Mutating a minibinder against mannose-1-phosphate guanylyltransferase

The target is mannose-1-phosphate guanylyltransferase (GDP).

Target sequence: MSPKCKNESERPWGHYEVLMQRPGYKVKILTVLPHSEISLQRHSHRSEHWHIVSGKGIVTKNESEIKVLAGDSVDFPVNEVHRVKNIDNENLVLVEIAQGNYLGEDDIVRLEDKYGRI

Starting binder: EEEEEEEELTPEELERQVRLGRREARTLRRVLIRFFRRLGFRGAELREAYREAERVADRLYARELRRLRRRQQ

A model of the two together, with the target as the first chain:
Amino acid sequence: MSPKCKNESERPWGHYEVLMQRPGYKVKILTVLPHSEISLQRHSHRSEHWHIVSGKGIVTKNESEIKVLAGDSVDFPVNEVHRVKNIDNENLVLVEIAQGNYLGEDDIVRLEDKYGRI
Amino acid sequence: EEEEEEEELTPEELERQVRLGRREARTLRRVLIRFFRRLGFRGAELREAYREAERVADRLYARELRRLRRRQQ
Repeated sequence: MSPKCKNESERPWGHYEVLMQRPGYKVKILTVLPHSEISLQRHSHRSEHWHIVSGKGIVTKNESEIKVLAGDSVDFPVNEVHRVKNIDNENLVLVEIAQGNYLGEDDIVRLEDKYGRI
Repeated sequence: EEEEEEEELTPEELERQVRLGRREARTLRRVLIRFFRRLGFRGAELREAYREAERVADRLYARELRRLRRRQQ
């Protein structure tokens, strides 16, 4: 019960909230502040589905960069490198659905981090 | 430092932010339901998932409304 009572986490780029967590999947909502970005990262045990709820940005998917707008979705298989940058003056809000047999937050390799968390 | 963000909420901008919050909540609900269907939820399990998605979306919207109320001052 305690995770549902304290589901938000602050980060240099904004914040997220864990909305649901069940065996096999975890759902978060992320708010990326203007001109901010999450770390370039990958996960060894989970895939992720991102759906842009509002705002716009640039998603890195392996070696590609993709412009995204509200309504767009992007999928990241296990081990695929990803990041989103908010290039606008309004918040970028997205839903992240992670699926896998291990969904711990320690399953992360940060490859680049604007905020020095490497 | 000054809190300049609150001065930018004209009546029109406040209305826009309320509409945006409502749209975000509807989108979240829709995305969750679509996801649950892909997982194979059916019947009673799907109906319970729908209710949970609605609760989550309502919580998100209520939080946004509280944030906007604070900025009216």

All structures and binding effects here are predictions from computer models, not measurements.

The first variant carries E24T, in the binder's first helix. E24 lies against target V53, S54 and V93 and hydrogen-bonds to S54. The variant ranks higher than the starting design and becomes the incumbent, so T24 is carried forward. Threonine keeps only the contact with V53. A short, uncharged side chain probably suits this valine-rich patch better than a carboxylate, which is costly to shield from water, even though a hydrogen bond is given up.

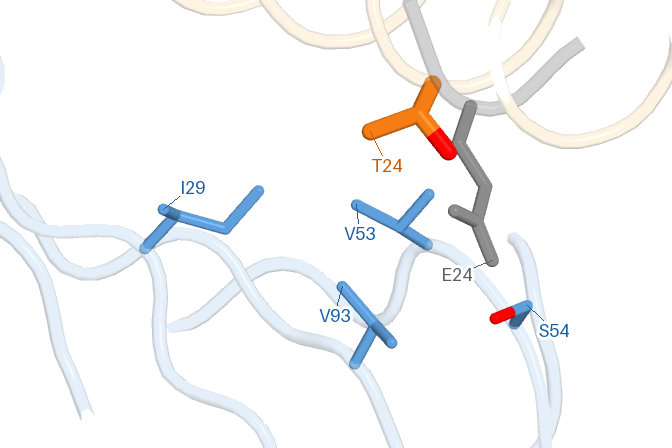
E24T, with the old side chain in gray, the new one in orange, and target I29, V53, S54 and V93 in blue. Here and below, any dashes link polar atoms that lie close in one sampled model; a bond that most other predictions lack is treated as absent in the text.

E1D shortens the binder's N-terminal residue, which only grazes target S2. The prediction puts it level with the incumbent, and it is not kept. D1 has no lasting contact, and a salt bridge from binder R63 to target E8 disappears, apparently at little cost.

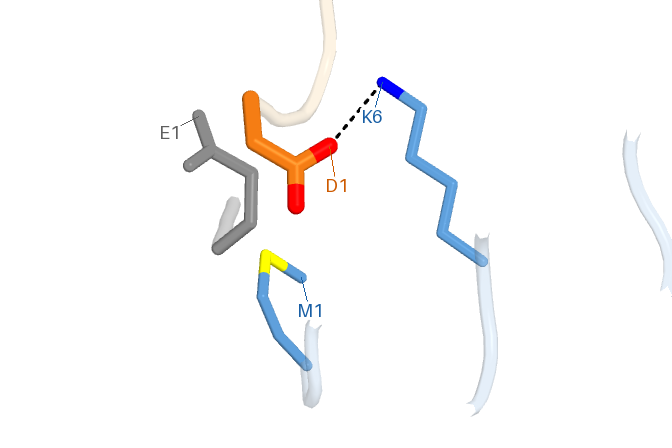
E1D near target M1 and K6, with the old binder laid onto the new pose.

E1S, L20F, T24A and L39M come together. In the incumbent, E1 and L20 brush target S2 and S54 respectively, T24 rests on target V53, and L39, at the end of the first helix, rests on target Y25. This variant ranks far lower. S1 is free of the target, F20 lies against S54 and V93, A24 hardly reaches V53, and M39 stays on Y25. Binder R16 also loses its salt bridge to target E90. That loss and the thinner packing at position 24 are plausible causes, but the mutations cannot be separated here.

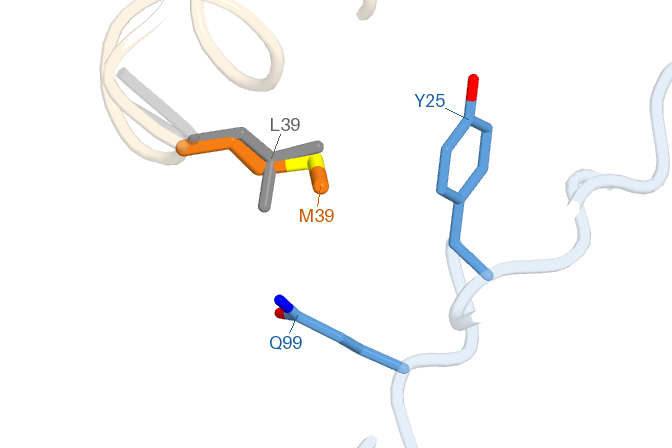
L39M beside target Y25 and Q99.

The next variant combines E1A, T27D, F35I and R63L. Binder E1 grazes target S2, T27 sits on target V53, and F35 lies among target Y25, I97 and Q99. R63, in the second helix, pairs with target E8 and E17. The combination comes out far behind in the prediction. The binder cannot be placed reliably, so there are no new contacts to read. A charge beside V53 and the loss of the ring at position 35 are both chemically reasonable suspects.

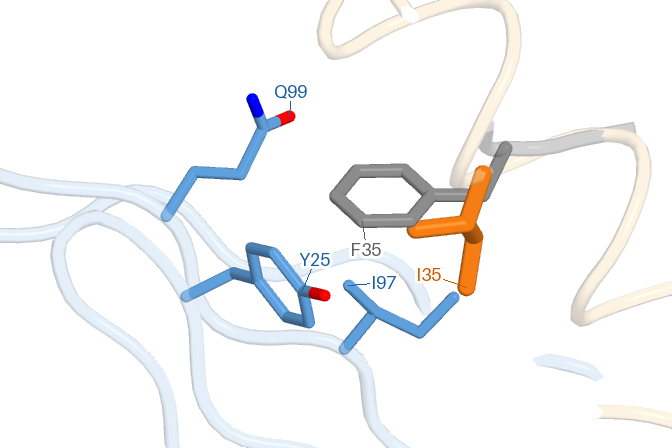
F35I with target Y25, I97 and Q99, the variant laid onto the earlier design's pose.

L28Y, L39Y, V56L and L60K alter aliphatic residues on both helices. Binder L28 touches target L19 and V95, L39 touches Y25, V56 touches L19 and M20, and L60 touches I29. Against the incumbent, the variant ranks much lower. It is modelled in a different pose, with Y28 on target V53 and V93 and L56 on target I29. Y39 meets target I97 and hydrogen-bonds to Q99, while K60 forms a salt bridge with target E17 and a hydrogen bond with T31. The altered face may no longer fit its original seat, and the new polar contacts do not appear to compensate.

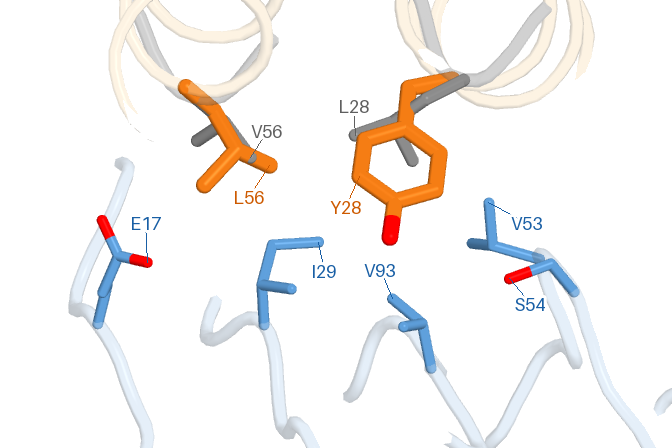
L28Y and V56L with target E17, I29, V53, S54 and V93, the old binder laid onto the new pose.

F36V changes a first-helix residue that lies against target M20 and Y25. This mutation alone leaves the design far behind in the prediction. V36 makes no steady contact, binder V56 comes off target M20, and binder R63 loses target E8. Binder F41 and L60 pick up target Y25 and L19 respectively, without making up the difference. Valine is probably too short to span the gap that the ring fills.

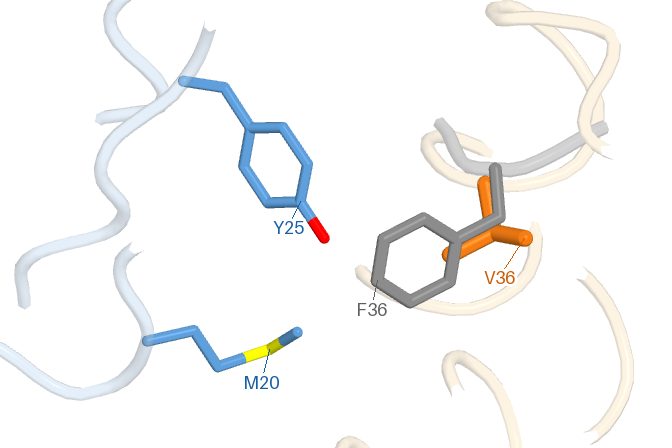
F36V beside target M20 and Y25.

E4A, R34P, L39I and L60Y are tried as a set. Binder E4 has no steady partner, R34 skims target H51, L39 rests on target Y25, and L60 rests on target I29. The variant ranks about even with the incumbent, which stays. A4 and P34 make no lasting contact, I39 keeps Y25, and Y60 covers target L19 as well as I29. Elsewhere, binder L20 gains target V93, T24 gains I29, and R23 hydrogen-bonds to target S54, while R63 loses target E8. Proline usually strains a helix, so gains and costs may be cancelling.

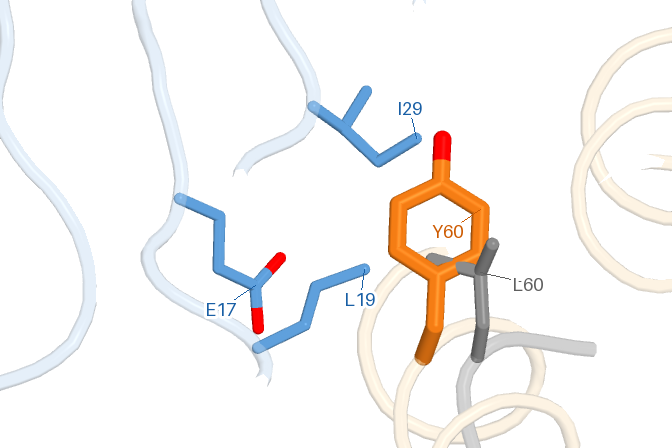
L60Y with target E17, L19 and I29.

R63A removes the second-helix arginine that forms salt bridges with target E8 and E17. The ranking is essentially unchanged, and the incumbent keeps R63. Alanine has no steady contact with the target. These salt bridges seem to add little to predicted binding, as is common where water competes for the charges.

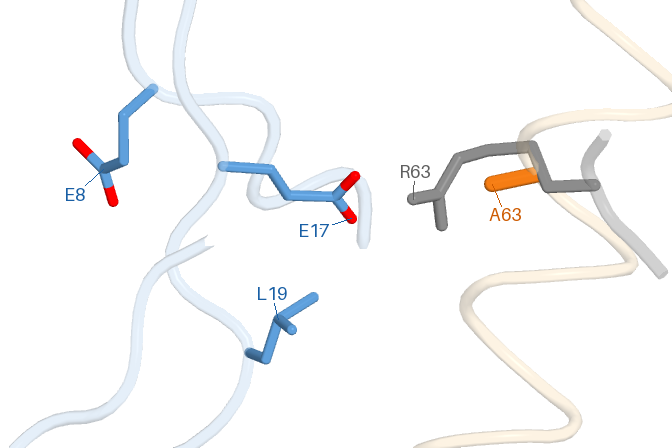
R63A with target E8, E17 and L19.

Another variant joins R30L, F35Y, V56M and R67N. Binder R30 has no regular contact, F35 sits among target Y25, I97 and Q99, V56 lies on target L19 and M20, and R67 pairs with target E8. The prediction places this design far behind. Y35 keeps I97, meets target H49 and hydrogen-bonds to Q99, but leaves Y25. M56 holds only L19, binder L32 also loses M20, and neither L30 nor N67 engages the target. Poorer coverage of M20 and Y25 is a likely cause, though no single mutation can be blamed.

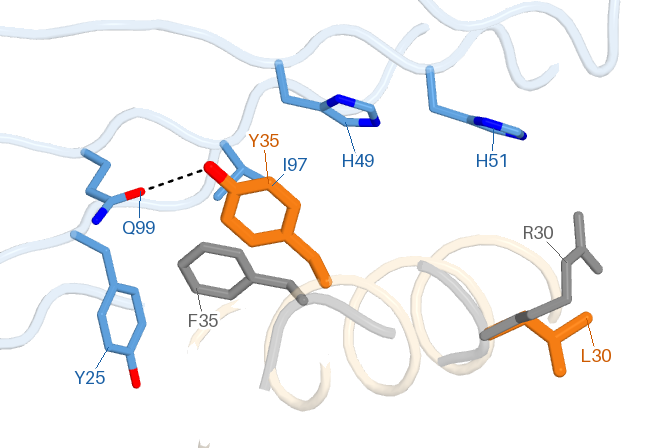
F35Y and R30L with target Y25, H49, H51, I97 and Q99.

E12D shortens an acidic residue early in the first helix, away from the target. It ranks neither higher nor lower to any clear degree and is set aside. D12 is also out of contact and carries the same charge, which probably explains the tie.

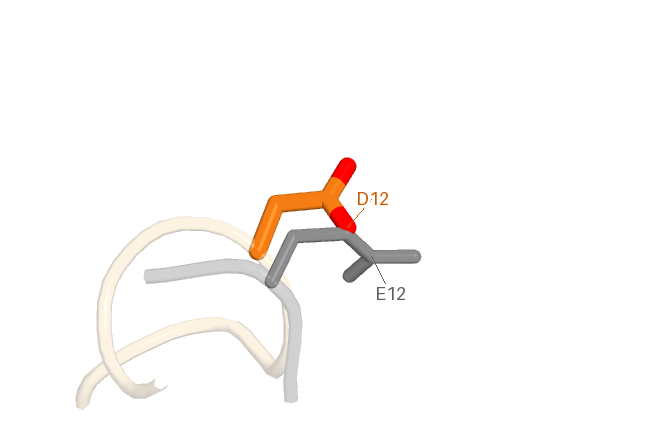
E12D, with no target residue close enough to be drawn.

Q17R adds a positive charge at a first-helix position with no steady target contact. The variant ranks lower. R17 does not engage the target either, so the contacts do not explain the result. An effect on the binder's own arginine-rich helices is possible, but that is a guess.

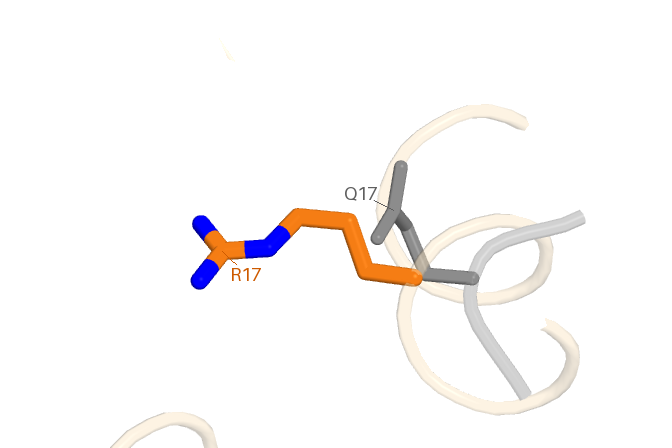
Q17R, with no target residue near enough to appear.

L28H replaces the first-helix leucine that touches target L19 and V95. In the prediction it comes out far behind, and no dependable pose emerges. The likely difficulty is a rigid, polar ring pressed against aliphatic side chains that offer it no hydrogen-bond partner.

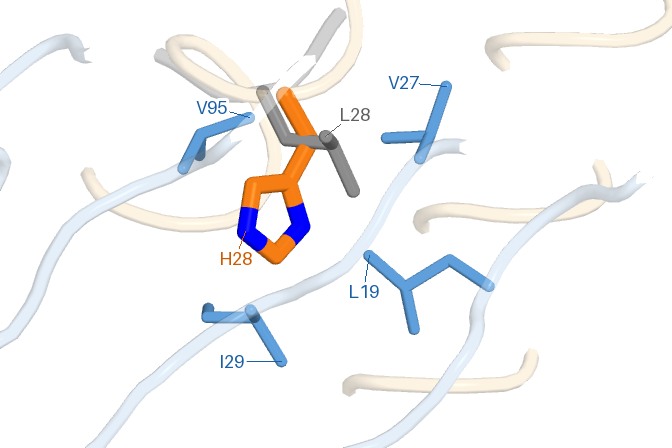
L28H with target L19, V27, I29 and V95, the variant laid onto the earlier design's pose.

L32Y, F35V, F36M and R63H are made together. Binder L32 contacts target M20 and V27, F35 contacts Y25, I97 and Q99, F36 contacts M20 and Y25, and R63 pairs with E8 and E17. The result ranks far lower, and its placement on the target is too uncertain to interpret. Enlarging position 32 while removing the neighbouring rings probably spoils the shape of the hydrophobic face, although each mutation's share is unknown.

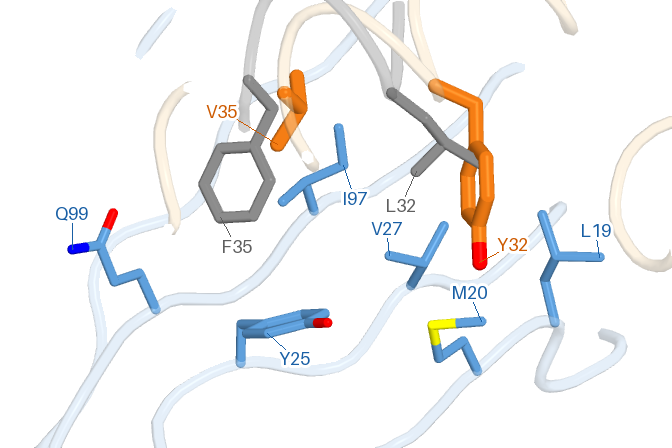
L32Y and F35V with target L19, M20, Y25, V27, I97 and Q99.

T24W puts tryptophan in place of the threonine that rests on target V53. This variant ranks much lower than the incumbent. W24 touches target V53 and V93, and binder L39 gains target Q99, so the contacts alone do not account for the drop. The indole may be too bulky for the helix to settle well. With glutamate also behind threonine, the position appears to prefer something compact and neutral.

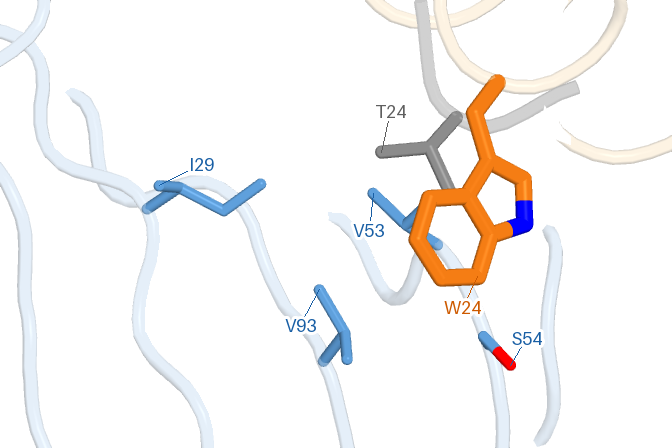
T24W with target I29, V53, S54 and V93.

F35W enlarges the binder ring that lies among target Y25, I97 and Q99. It comes out behind in the prediction. W35 keeps I97 and reaches target H49, but gives up Y25 and Q99. Tyrosine shows a similar shift toward H49 in the earlier combination, which suggests that phenylalanine is the size that fits beside Y25.

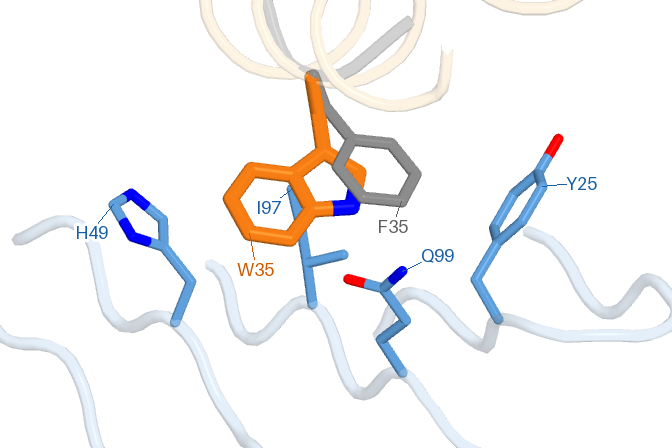
F35W with target Y25, H49, I97 and Q99.

E2F, L28A, F36Y and L60Y form the next variant. Binder E2 has no steady partner, L28 touches target L19 and V95, F36 touches target M20 and Y25, and L60 touches target I29. The variant ranks higher and becomes the incumbent, with all four mutations carried forward.

F2 stays clear of the target, and A28 only skims target L19, I29 and V95. Y36 leaves M20 but stays against Y25 and adds a hydrogen bond to it, while Y60 spreads over target E17, L19 and I29. Binder T24 gains target I29, and binder V31 gains target V95 and I97, whereas binder L39 loses Y25 and R63 loses target E8. The small alanine may let the first helix settle closer to the target's strands, with the tyrosines adding contact on either side. No mutation is isolated, however, and L60Y also appears in an earlier variant that only tied.

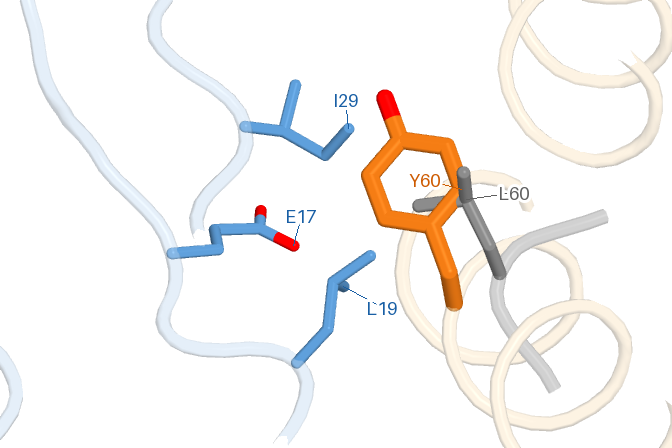
L60Y beside target E17, L19 and I29.

L20F is now tried alone, at a first-helix position that lightly touches target S54 and V93. It ranks level with the new incumbent and is not adopted. F20 lies against target V53, S54 and V93, so fuller contact here brings no predicted gain. The tie hints that L20F is not the main cause of the earlier drop with E1S, T24A and L39M, though the background differs.

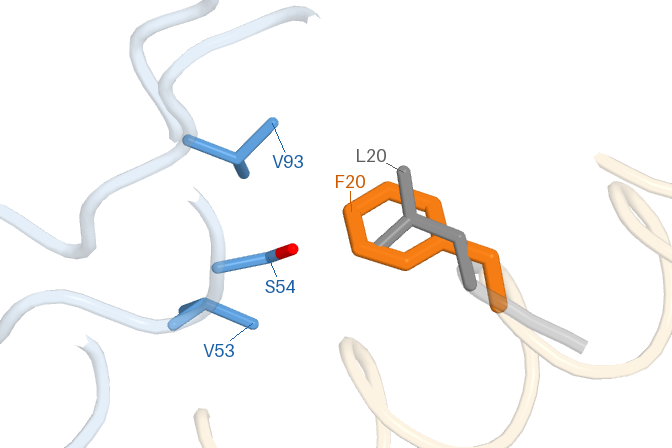
L20F with target V53, S54 and V93.

A44R places a long, charged side chain at the start of the second helix, where alanine has no steady target contact. The prediction scarcely separates the two designs, and A44 stays. R44 also makes no contact and is presumably accommodated in solvent.

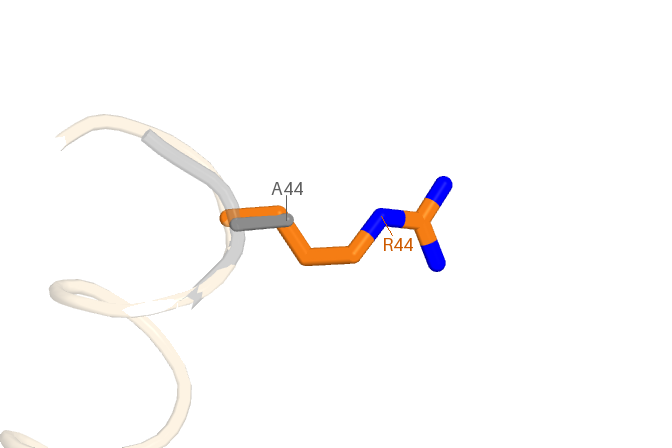
A44R, with no target residue within drawing distance.

E1D is tried again on the current incumbent, where E1 has no lasting contact. The variant ranks about the same and is not kept. D1 remains free, and binder R67 loses its salt bridge to target E17, which again suggests that the charge pairs at this end of the second helix matter little.

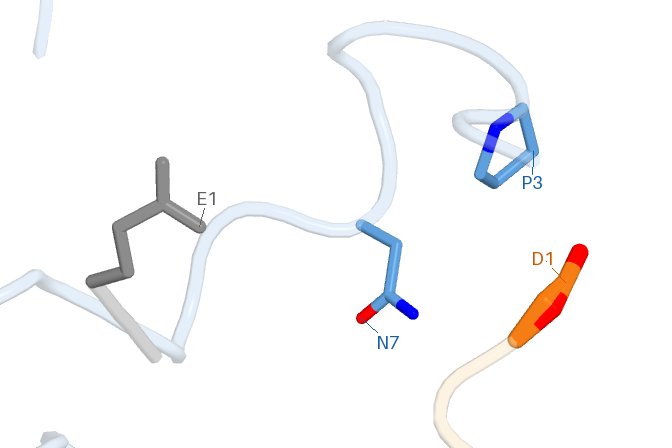
E1D near target P3 and N7, with the old binder laid onto the new pose.

The best design overall carries E2F, E24T, L28A, F36Y and L60Y. It ranks far higher than the starting design, and its interface is predicted with confidence.

Final binder: EFEEEEEELTPEELERQVRLGRRTARTARRVLIRFYRRLGFRGAELREAYREAERVADRYYARELRRLRRRQQ

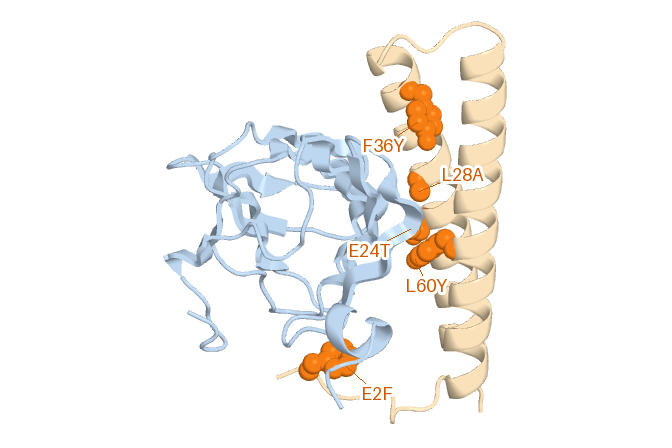
The whole final complex, with the target in pale blue, the binder in pale orange, and side chains that differ from the start as orange spheres.

The predictions favor a binder whose two helices cover the largely hydrophobic face of the target's strands, formed by L19, M20, Y25, V27, I29, V53, V95 and I97. The clearest preferences come from single mutations. Binder position 24 does best with compact, neutral threonine against target V53 and I29. Position 35 favors phenylalanine over tryptophan among target Y25, I97 and Q99. Position 36 appears to need the reach of an aromatic ring to meet target Y25, supplied by phenylalanine or, in the best design, tyrosine.

Around these, the best design keeps T27 on target V53, V31 on target H51, V95 and I97, L32 on target M20 and V27, and V56 on target L19 and M20. A small nonpolar residue at binder position 28 and tyrosine at 60 are favored as part of a combination. Charges line the rim, where binder R16 pairs with target E90, E52 with target R22, and R63 and R67 with target E17, although the bridges from R63 and R67 each look dispensable.

The predictions argue against glutamate or great bulk at binder position 24, a polar ring at 28, a larger ring at 35, a short side chain at 36, and combinations that pull the binder off target M20 and Y25. Single mutations away from the interface bring no predicted gain, and arginine at binder position 17 ranks lower. Added contacts alone are a poor guide, because the modelled binding seems to depend more on side chains sized to fit this surface.